Researcher: The target is a response regulatory domain-containing protein from Rhodobacterales.

Target sequence: MPVLIVESNPELGELWKRHLERLGMTVFRVETDTAAIHTLRERQVRIIVLNVVLKDGGAFAVADYANYRYPKMKVIFVSSSSFFTDGSIFTLAGNACAYLPSSTPPDDLAAMVEYHAARD

Starting binder: SSSERAVEALIEELVASEDRAVRFLGMFLKFHFPQVIEPAREAGGPTPEYLRFLRQFERDLRRILRGEGSIEEVYIKFIRFYIKLAKKALALSR

A model of the two together, with the target as the first chain:
């Protein structure tokens, strides 16, 4: 399954990428909303692992673009913040299927990706 | 199930709370709790483990509404159980 990781921390993004690739997934990794949208136009992607906080601030733009252009595409949000993100994420992201802490162990994240990518 | 409906009702009470942190937990659960129901069914339906979780979770949410307990601990317990159900559903589908 093709997966897009959108994570501004390169060490965390590579950690997730390695674990997902070990499970046989095709993984694209980018650090910005602009690169994510470019990737979505150029590659087939089934599910996005999307950090709520990106260095260019555009996480919701990625989710909105995916929902508009590819309505069956799934998004798993990850956040380093326990409870103090803007609650609007829960009302704006109709294609979100999970919201996880960024501290989620990589094997647990991979299980959530696998589970949701296989379902409609 | 009646346990699922009880939890859903408590989530609406959390969403209506005057306490900002309690409201955030409620909004989080309003989004995620329906997402748990499908993997619970795929993991073998309502198992004793699932029903025990719901009963314990109901108690935890009632404590939060009384100003007791830890919102962060409830959040983490929920996420761990959600992941556990997804893993079980995957194992059964293989």
């Amino acid at each position: 399954m093709p997966v897009l990781i959108v994570e501004s921390n390169p060490e965390l993004g590579e950690l997730w990428k390695r674990h997902l690739e070990r499970l046989g997934m095709t993984v694209f990794r980018v650090e910005t909303d602009t690169a994510a949208i470019h990737t979505l136009r150029e590659r087939q992607v089934r599910i996005i692992v999307l950090n709520v906080v990106l260095k260019d601030g555009g996480a919701f733009a990625v989710a909105d673009y995916a929902n508009y252009r590819y309505p069956k595409m799934k998004v798993i949000f990850v956040s380093s913040s326990s409870f103090f993100t803007d609650g609007s994420i829960f009302t704006l992201a109709g294609n979100a299927c999970a919201y996880l802490p960024s501290s989620t162990p990589p094997d647990d994240l991979a299980a959530m990706v696998e589970y949701h990518a296989a379902r409609d | 199930s009646s346990s699922e409906r009880a939890v859903e009702a408590l989530i609406e009470e959390l969403v209506a709370s005057e306490d900002r942190a309690v409201r955030f937990l409620g909004m989080f659960l309003k989004f995620h709790f329906p997402q748990v129901i499908e993997p619970a069914r795929e993991a073998g339906g309502p198992t004793p483990e699932y029903l025990r979780f719901l009963r314990q979770f109901e108690r935890d949410l009632r404590r939060i509404l009384r100003g007791e307990g830890s919102i962060e601990e409830v959040y983490i317990k929920f996420i761990r159980f959600y992941i556990k159900l997804a893993k079980k559903a995957l194992a059964l589908s293989r």

Modeller: All structures and outcomes here come from computational predictions of the binding interface, not from measurements.

Researcher: Is binding lost with Arg94His in the binder?

Modeller: No, it's predicted to be preserved. Arg94, in the binder's terminal loop, forms a salt bridge with target Glu114, while histidine finds no lasting partner. That bridge appears dispensable, but with nothing gained, the starting binder remains our working design.

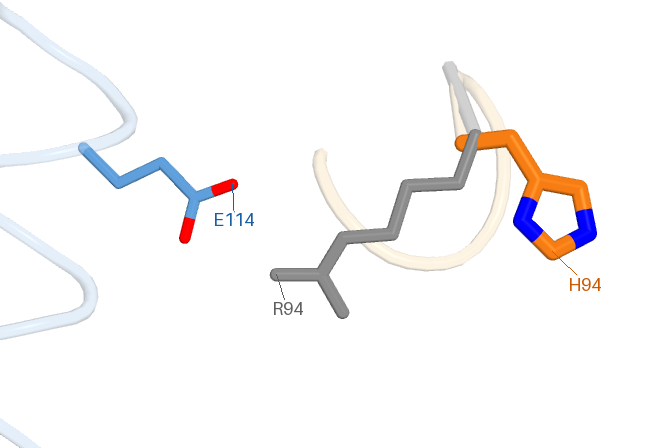
Arg94His near target Glu114, with the old side chain gray, the new one orange and target residues blue. Only one of the repeated predictions is pictured each time, with dashes for its possible hydrogen bonds; a bond that most other predictions lack is treated as absent in the text.

Researcher: Does pairing His32Tyr with Ala86Arg improve binding?

Modeller: No, it makes predicted binding far worse. His32 in helix 2 rests against target Ala98 and Tyr99 and hydrogen-bonds to the latter's backbone. Ala86 in helix 4 touches target Tyr115. Larger side chains may crowd these sites, but the mutant can't be placed reliably on the target, and neither mutation can be blamed alone.

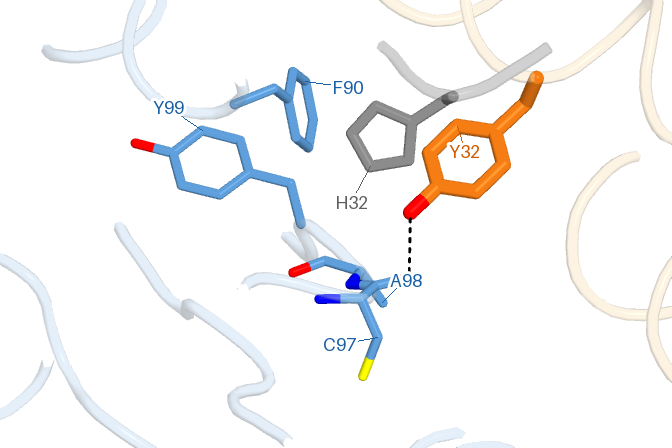
His32Tyr beside target Phe90, Cys97, Ala98 and Tyr99.

Researcher: Would Phe24Thr together with Ile83Ala be worth keeping?

Modeller: Yes, modelled binding improves, and both enter the working design. In helix 2, Phe24 lies against target Phe83 and Phe90. Threonine keeps the Phe90 contact, touches target Phe84 and hydrogen-bonds to its backbone. In helix 4, Ala83 meets target Asp108 and Met112 as isoleucine does, with less bulk. Other contacts shift too, and either mutation could supply the gain.

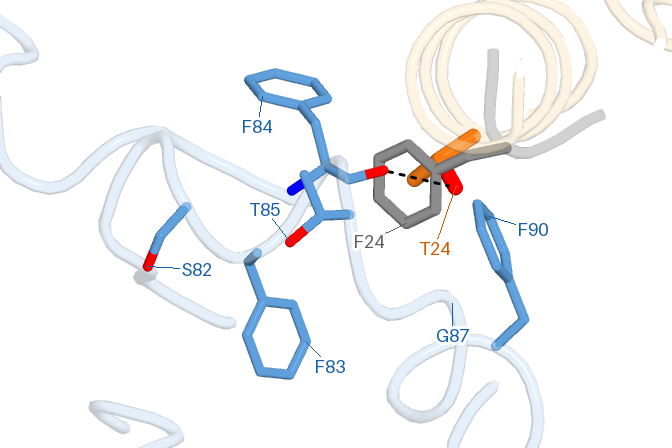
Phe24Thr among target Phe83, Phe84, Gly87 and Phe90.

Researcher: Is binding lost with Ile76Glu?

Modeller: No, the prediction is a gain, so it's carried forward. Ile76 in helix 4 leans on target Pro101, whereas glutamate hydrogen-bonds to target Ser103. A carboxylate can accept a bond from the serine hydroxyl, which probably explains its advantage over a hydrocarbon side chain.

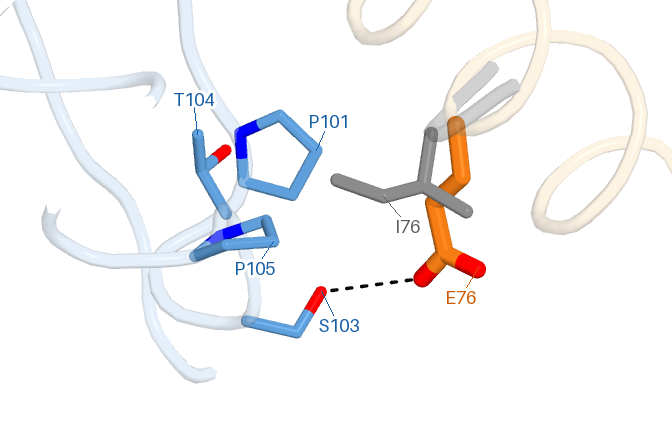
Ile76Glu with target Pro101, Ser103, Thr104 and Pro105.

Researcher: Does the reversal Thr24Phe improve binding?

Modeller: No, computed binding gets worse. The ring reaches target Phe83, Phe84 and Phe90 but can't make threonine's hydrogen bond to the Phe84 backbone. Binder Leu25 and Phe28 also lose contact with target Phe84. This suggests that Thr24 helps in its own right, and it stays.

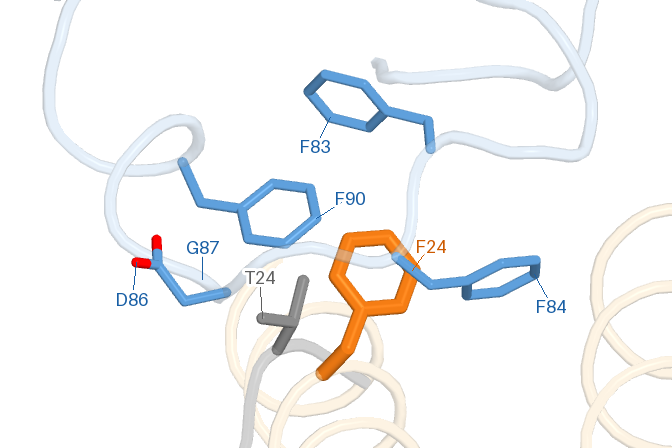
Thr24Phe facing target Phe83, Phe84 and Phe90.

Researcher: If Met27Phe were adopted, would it be worth keeping?

Modeller: No, predicted binding declines. Both side chains reach from helix 2 to target Phe90, so the contacts don't explain the difference. Flexible methionine may simply settle against that ring more easily.

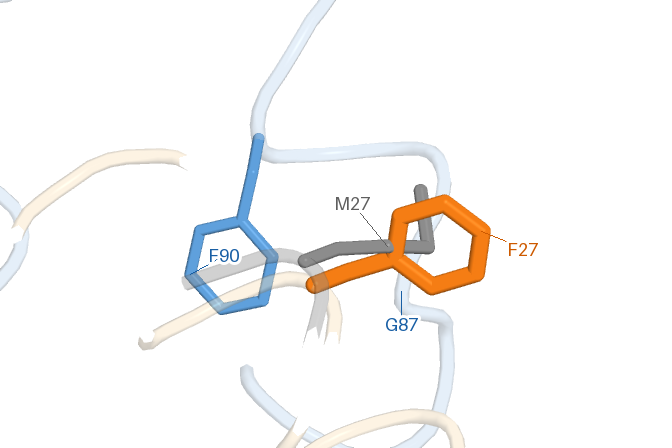
Met27Phe next to target Gly87 and Phe90.

Researcher: Does Pro39Val cost any binding?

Modeller: No, it brings a large predicted gain and joins the working design. Both residues touch target Tyr115. Elsewhere, binder Glu76 picks up target Pro101, and binder Ala89 loses Tyr115. Those shifts hardly account for so much improvement. Proline lacks the amide hydrogen used in helical hydrogen bonds, so replacing it may help helix 2 sit better while keeping a compact nonpolar contact.

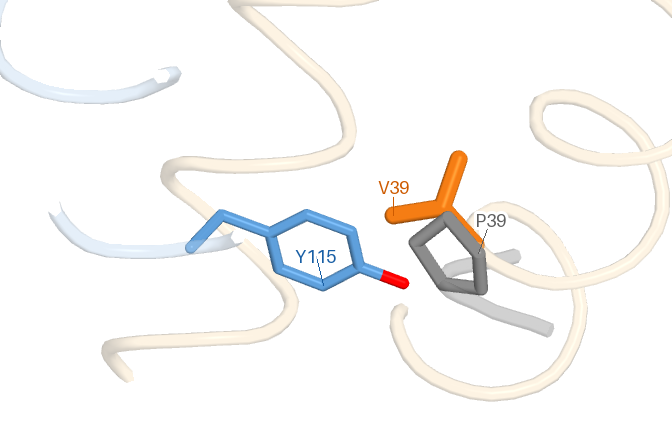
Pro39Val alongside target Tyr115.

Researcher: Do Ala83Lys and Ala86Leu together improve binding?

Modeller: No, they make modelled binding far worse. These helix 4 alanines sit against the target, Ala83 at its Asp108 and Met112, and Ala86 at its Tyr115. The mutant has no dependable bound arrangement, so its contacts are unknown. Crowding at either position is plausible, even though lysine could in principle pair with the aspartate.

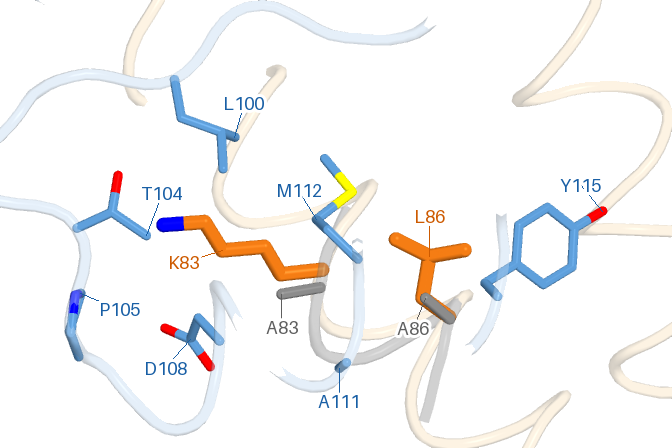
Ala83Lys and Ala86Leu with target Asp108, Ala111, Met112 and Tyr115.

Researcher: Would Arg20Lys be worth adopting?

Modeller: Not especially; predicted binding barely changes. Arg20 in helix 2 makes a salt bridge with target Asp86, and lysine instead hydrogen-bonds to the backbone of target Thr85. One polar contact seems to stand in for the other, and arginine stays.

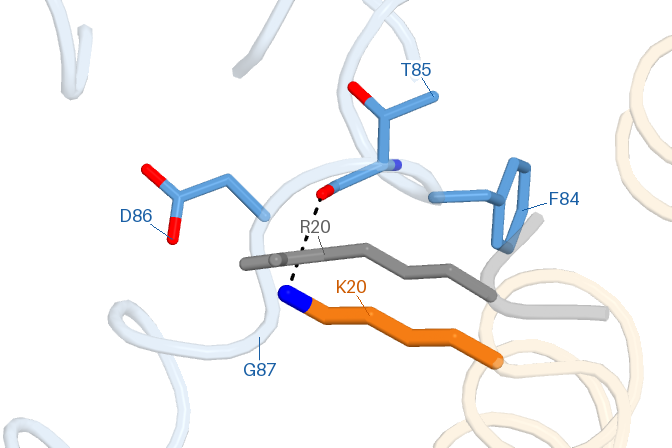
Arg20Lys near target Thr85 and Asp86.

Researcher: Is binding lost with Val39Lys?

Modeller: Yes, it falls sharply in the prediction. Lysine still touches target Tyr115, but binder Glu76 loses both its contact with target Pro101 and its hydrogen bond to target Ser103. A long, charged side chain here may shift how the whole binder sits, so merely avoiding proline doesn't seem to be enough.

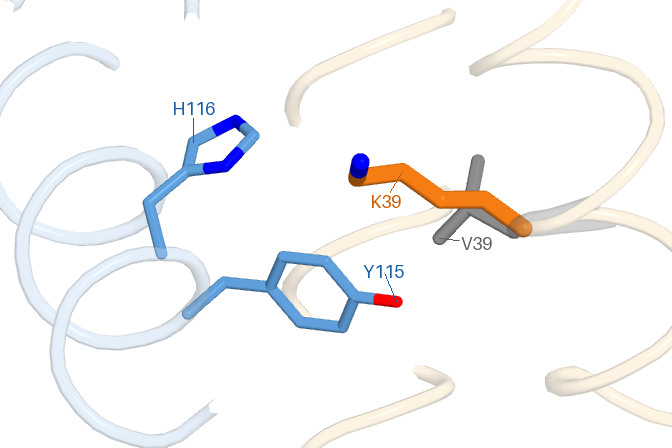
Val39Lys beside target Tyr115 and His116.

Researcher: Does Tyr82Thr improve binding?

Modeller: No, it's predicted to weaken it. Tyr82 in helix 4 lies against target Met112 and hydrogen-bonds to target His116. Threonine keeps only the methionine contact, presumably because its hydroxyl sits too close to the binder's backbone to reach the histidine.

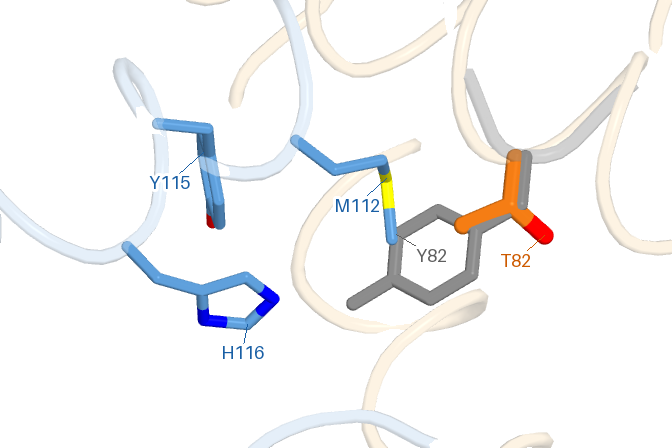
Tyr82Thr with target Met112, Tyr115 and His116.

Researcher: Would Val39Leu plus Tyr82Phe be worth keeping?

Modeller: No, computed binding declines. Leu39 still meets target Tyr115, and Phe82 touches target Met112 and Tyr115 but has no hydroxyl to bond with His116. Binder Glu42 also loses its hold on Tyr115, including a hydrogen bond. The missing hydroxyl, the bulkier leucine or both could be responsible.

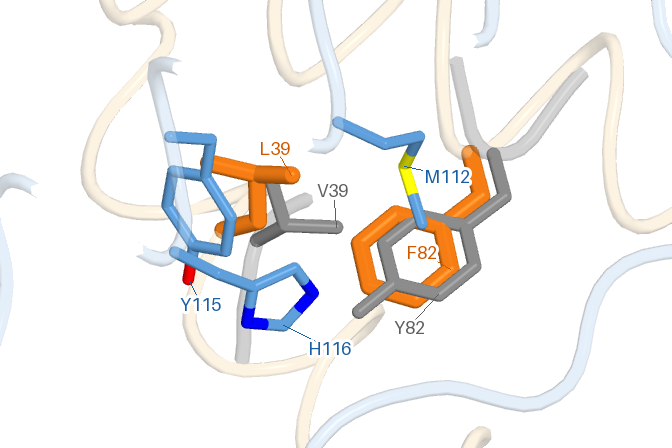
Tyr82Phe and Val39Leu around target Met112, Tyr115 and His116.

Researcher: Does binding suffer with Leu90Val?

Modeller: No, it's expected to hold about level. Valine keeps leucine's contacts from helix 4 to target Glu114 and Tyr115. Binder Ala89 gains a contact with that tyrosine, while binder Tyr75 loses target Phe83. A smaller nonpolar residue seems adequate here, though the working design retains leucine.

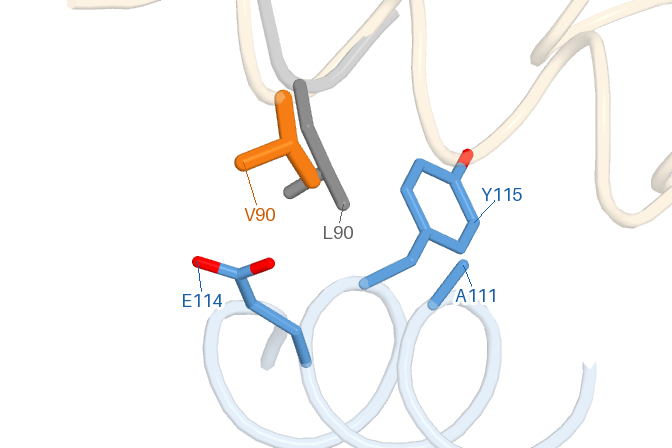
Leu90Val near target Ala111, Glu114 and Tyr115.

Researcher: Does Phe28Val with Ile71Val improve binding?

Modeller: No, the pair is roughly neutral in the prediction, and neither is kept. Val28 in helix 2 still reaches target Phe90 and Tyr99. In helix 4, Val71 touches target Phe84, where isoleucine has no consistent contact. The ring at position 28 may be unnecessary, although the mutations could be offsetting each other.

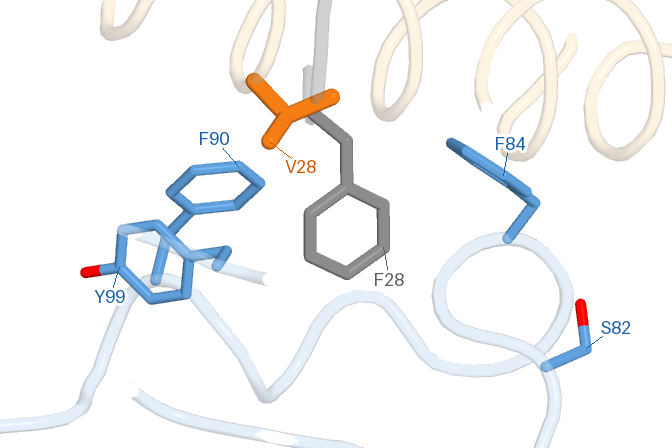
Phe28Val among target Phe84, Phe90 and Tyr99.

Researcher: If Glu38Arg were adopted, would it be worth keeping?

Modeller: No, modelled binding declines. Glu38 in helix 2 only grazes target Arg119, and arginine makes no stable contact. Farther off, binder Phe28 and Tyr75 lose their interactions with target Tyr99, and Tyr75 also leaves target Pro101. Placing a positive charge near Arg119 may cause repulsion that disturbs the fit.

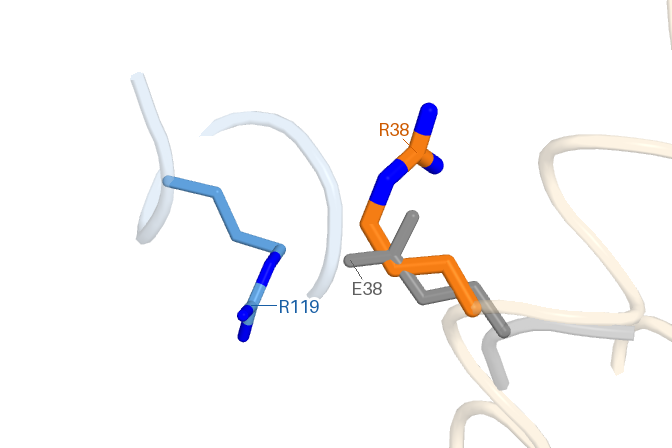
Glu38Arg near target Arg119.

Researcher: Is binding lost with Ala83Met?

Modeller: Yes, predicted binding drops steeply. Methionine keeps alanine's contacts with target Asp108 and Met112 and adds target Thr104. However, binder Glu76 loses target Pro101 and Ser103, and binder Met27 loses target Phe90. The extra bulk probably wedges the surfaces apart, costing more than the local contact gains.

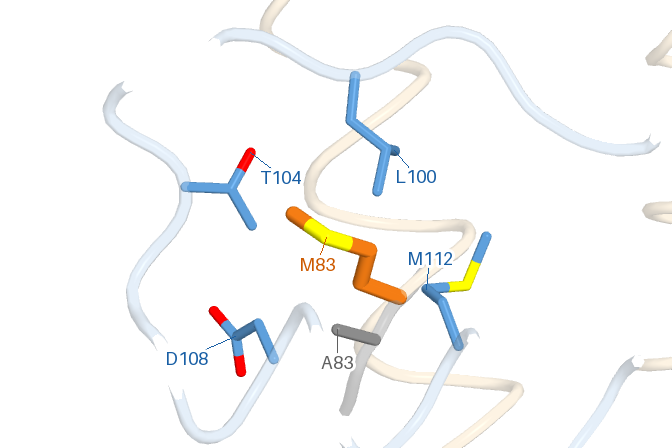
Ala83Met amid target Leu100, Thr104, Asp108 and Met112.

Researcher: Which design comes out best overall?

Modeller: The working design carrying Phe24Thr, Pro39Val, Ile76Glu and Ile83Ala. Its predicted binding is far better than the starting binder's, and its interface is modelled with confidence.

Final binder: SSSERAVEALIEELVASEDRAVRTLGMFLKFHFPQVIEVAREAGGPTPEYLRFLRQFERDLRRILRGEGSIEEVYEKFIRFYAKLAKKALALSR

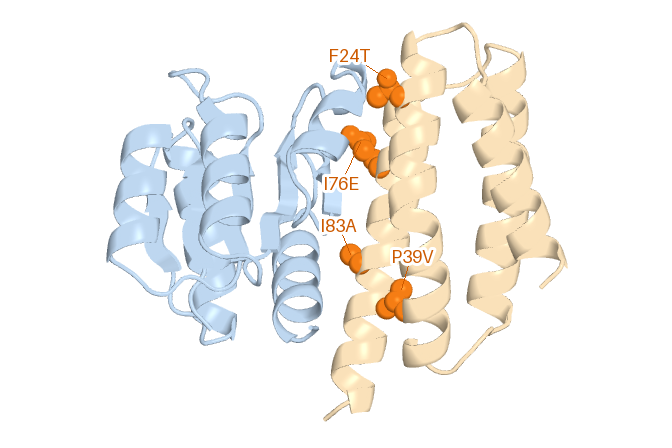
The whole final complex, with the target pale blue, the binder pale orange and the side chains changed from the start as orange spheres.

Researcher: What does this target want from a binder?

Modeller: The predictions favor nonpolar contacts from helices 2 and 4, supported by well-placed hydrogen bonds. Binder Met27 and Phe28 cover target Phe90, Ile79 meets target Leu100 and Pro101, and Val39, Ala86 and Leu90 gather around target Tyr115. Compact valine does best of the residues tried at binder position 39, methionine beats phenylalanine at 27, and alanine is favored at 83 and possibly 86.

Among polar contacts, they favor binder Glu76 reaching target Ser103 and binder Tyr82 reaching target His116, while binder His32 and Tyr75 bond to the backbone of target Tyr99. Threonine is preferred to phenylalanine at binder position 24, although it has no steady target contact in the final model.

Binder positions 20, 90 and 94 tolerate the substitutions tried. The predictions argue against bulk at 83, proline or lysine at 39, arginine at 38 and a short side chain at 82.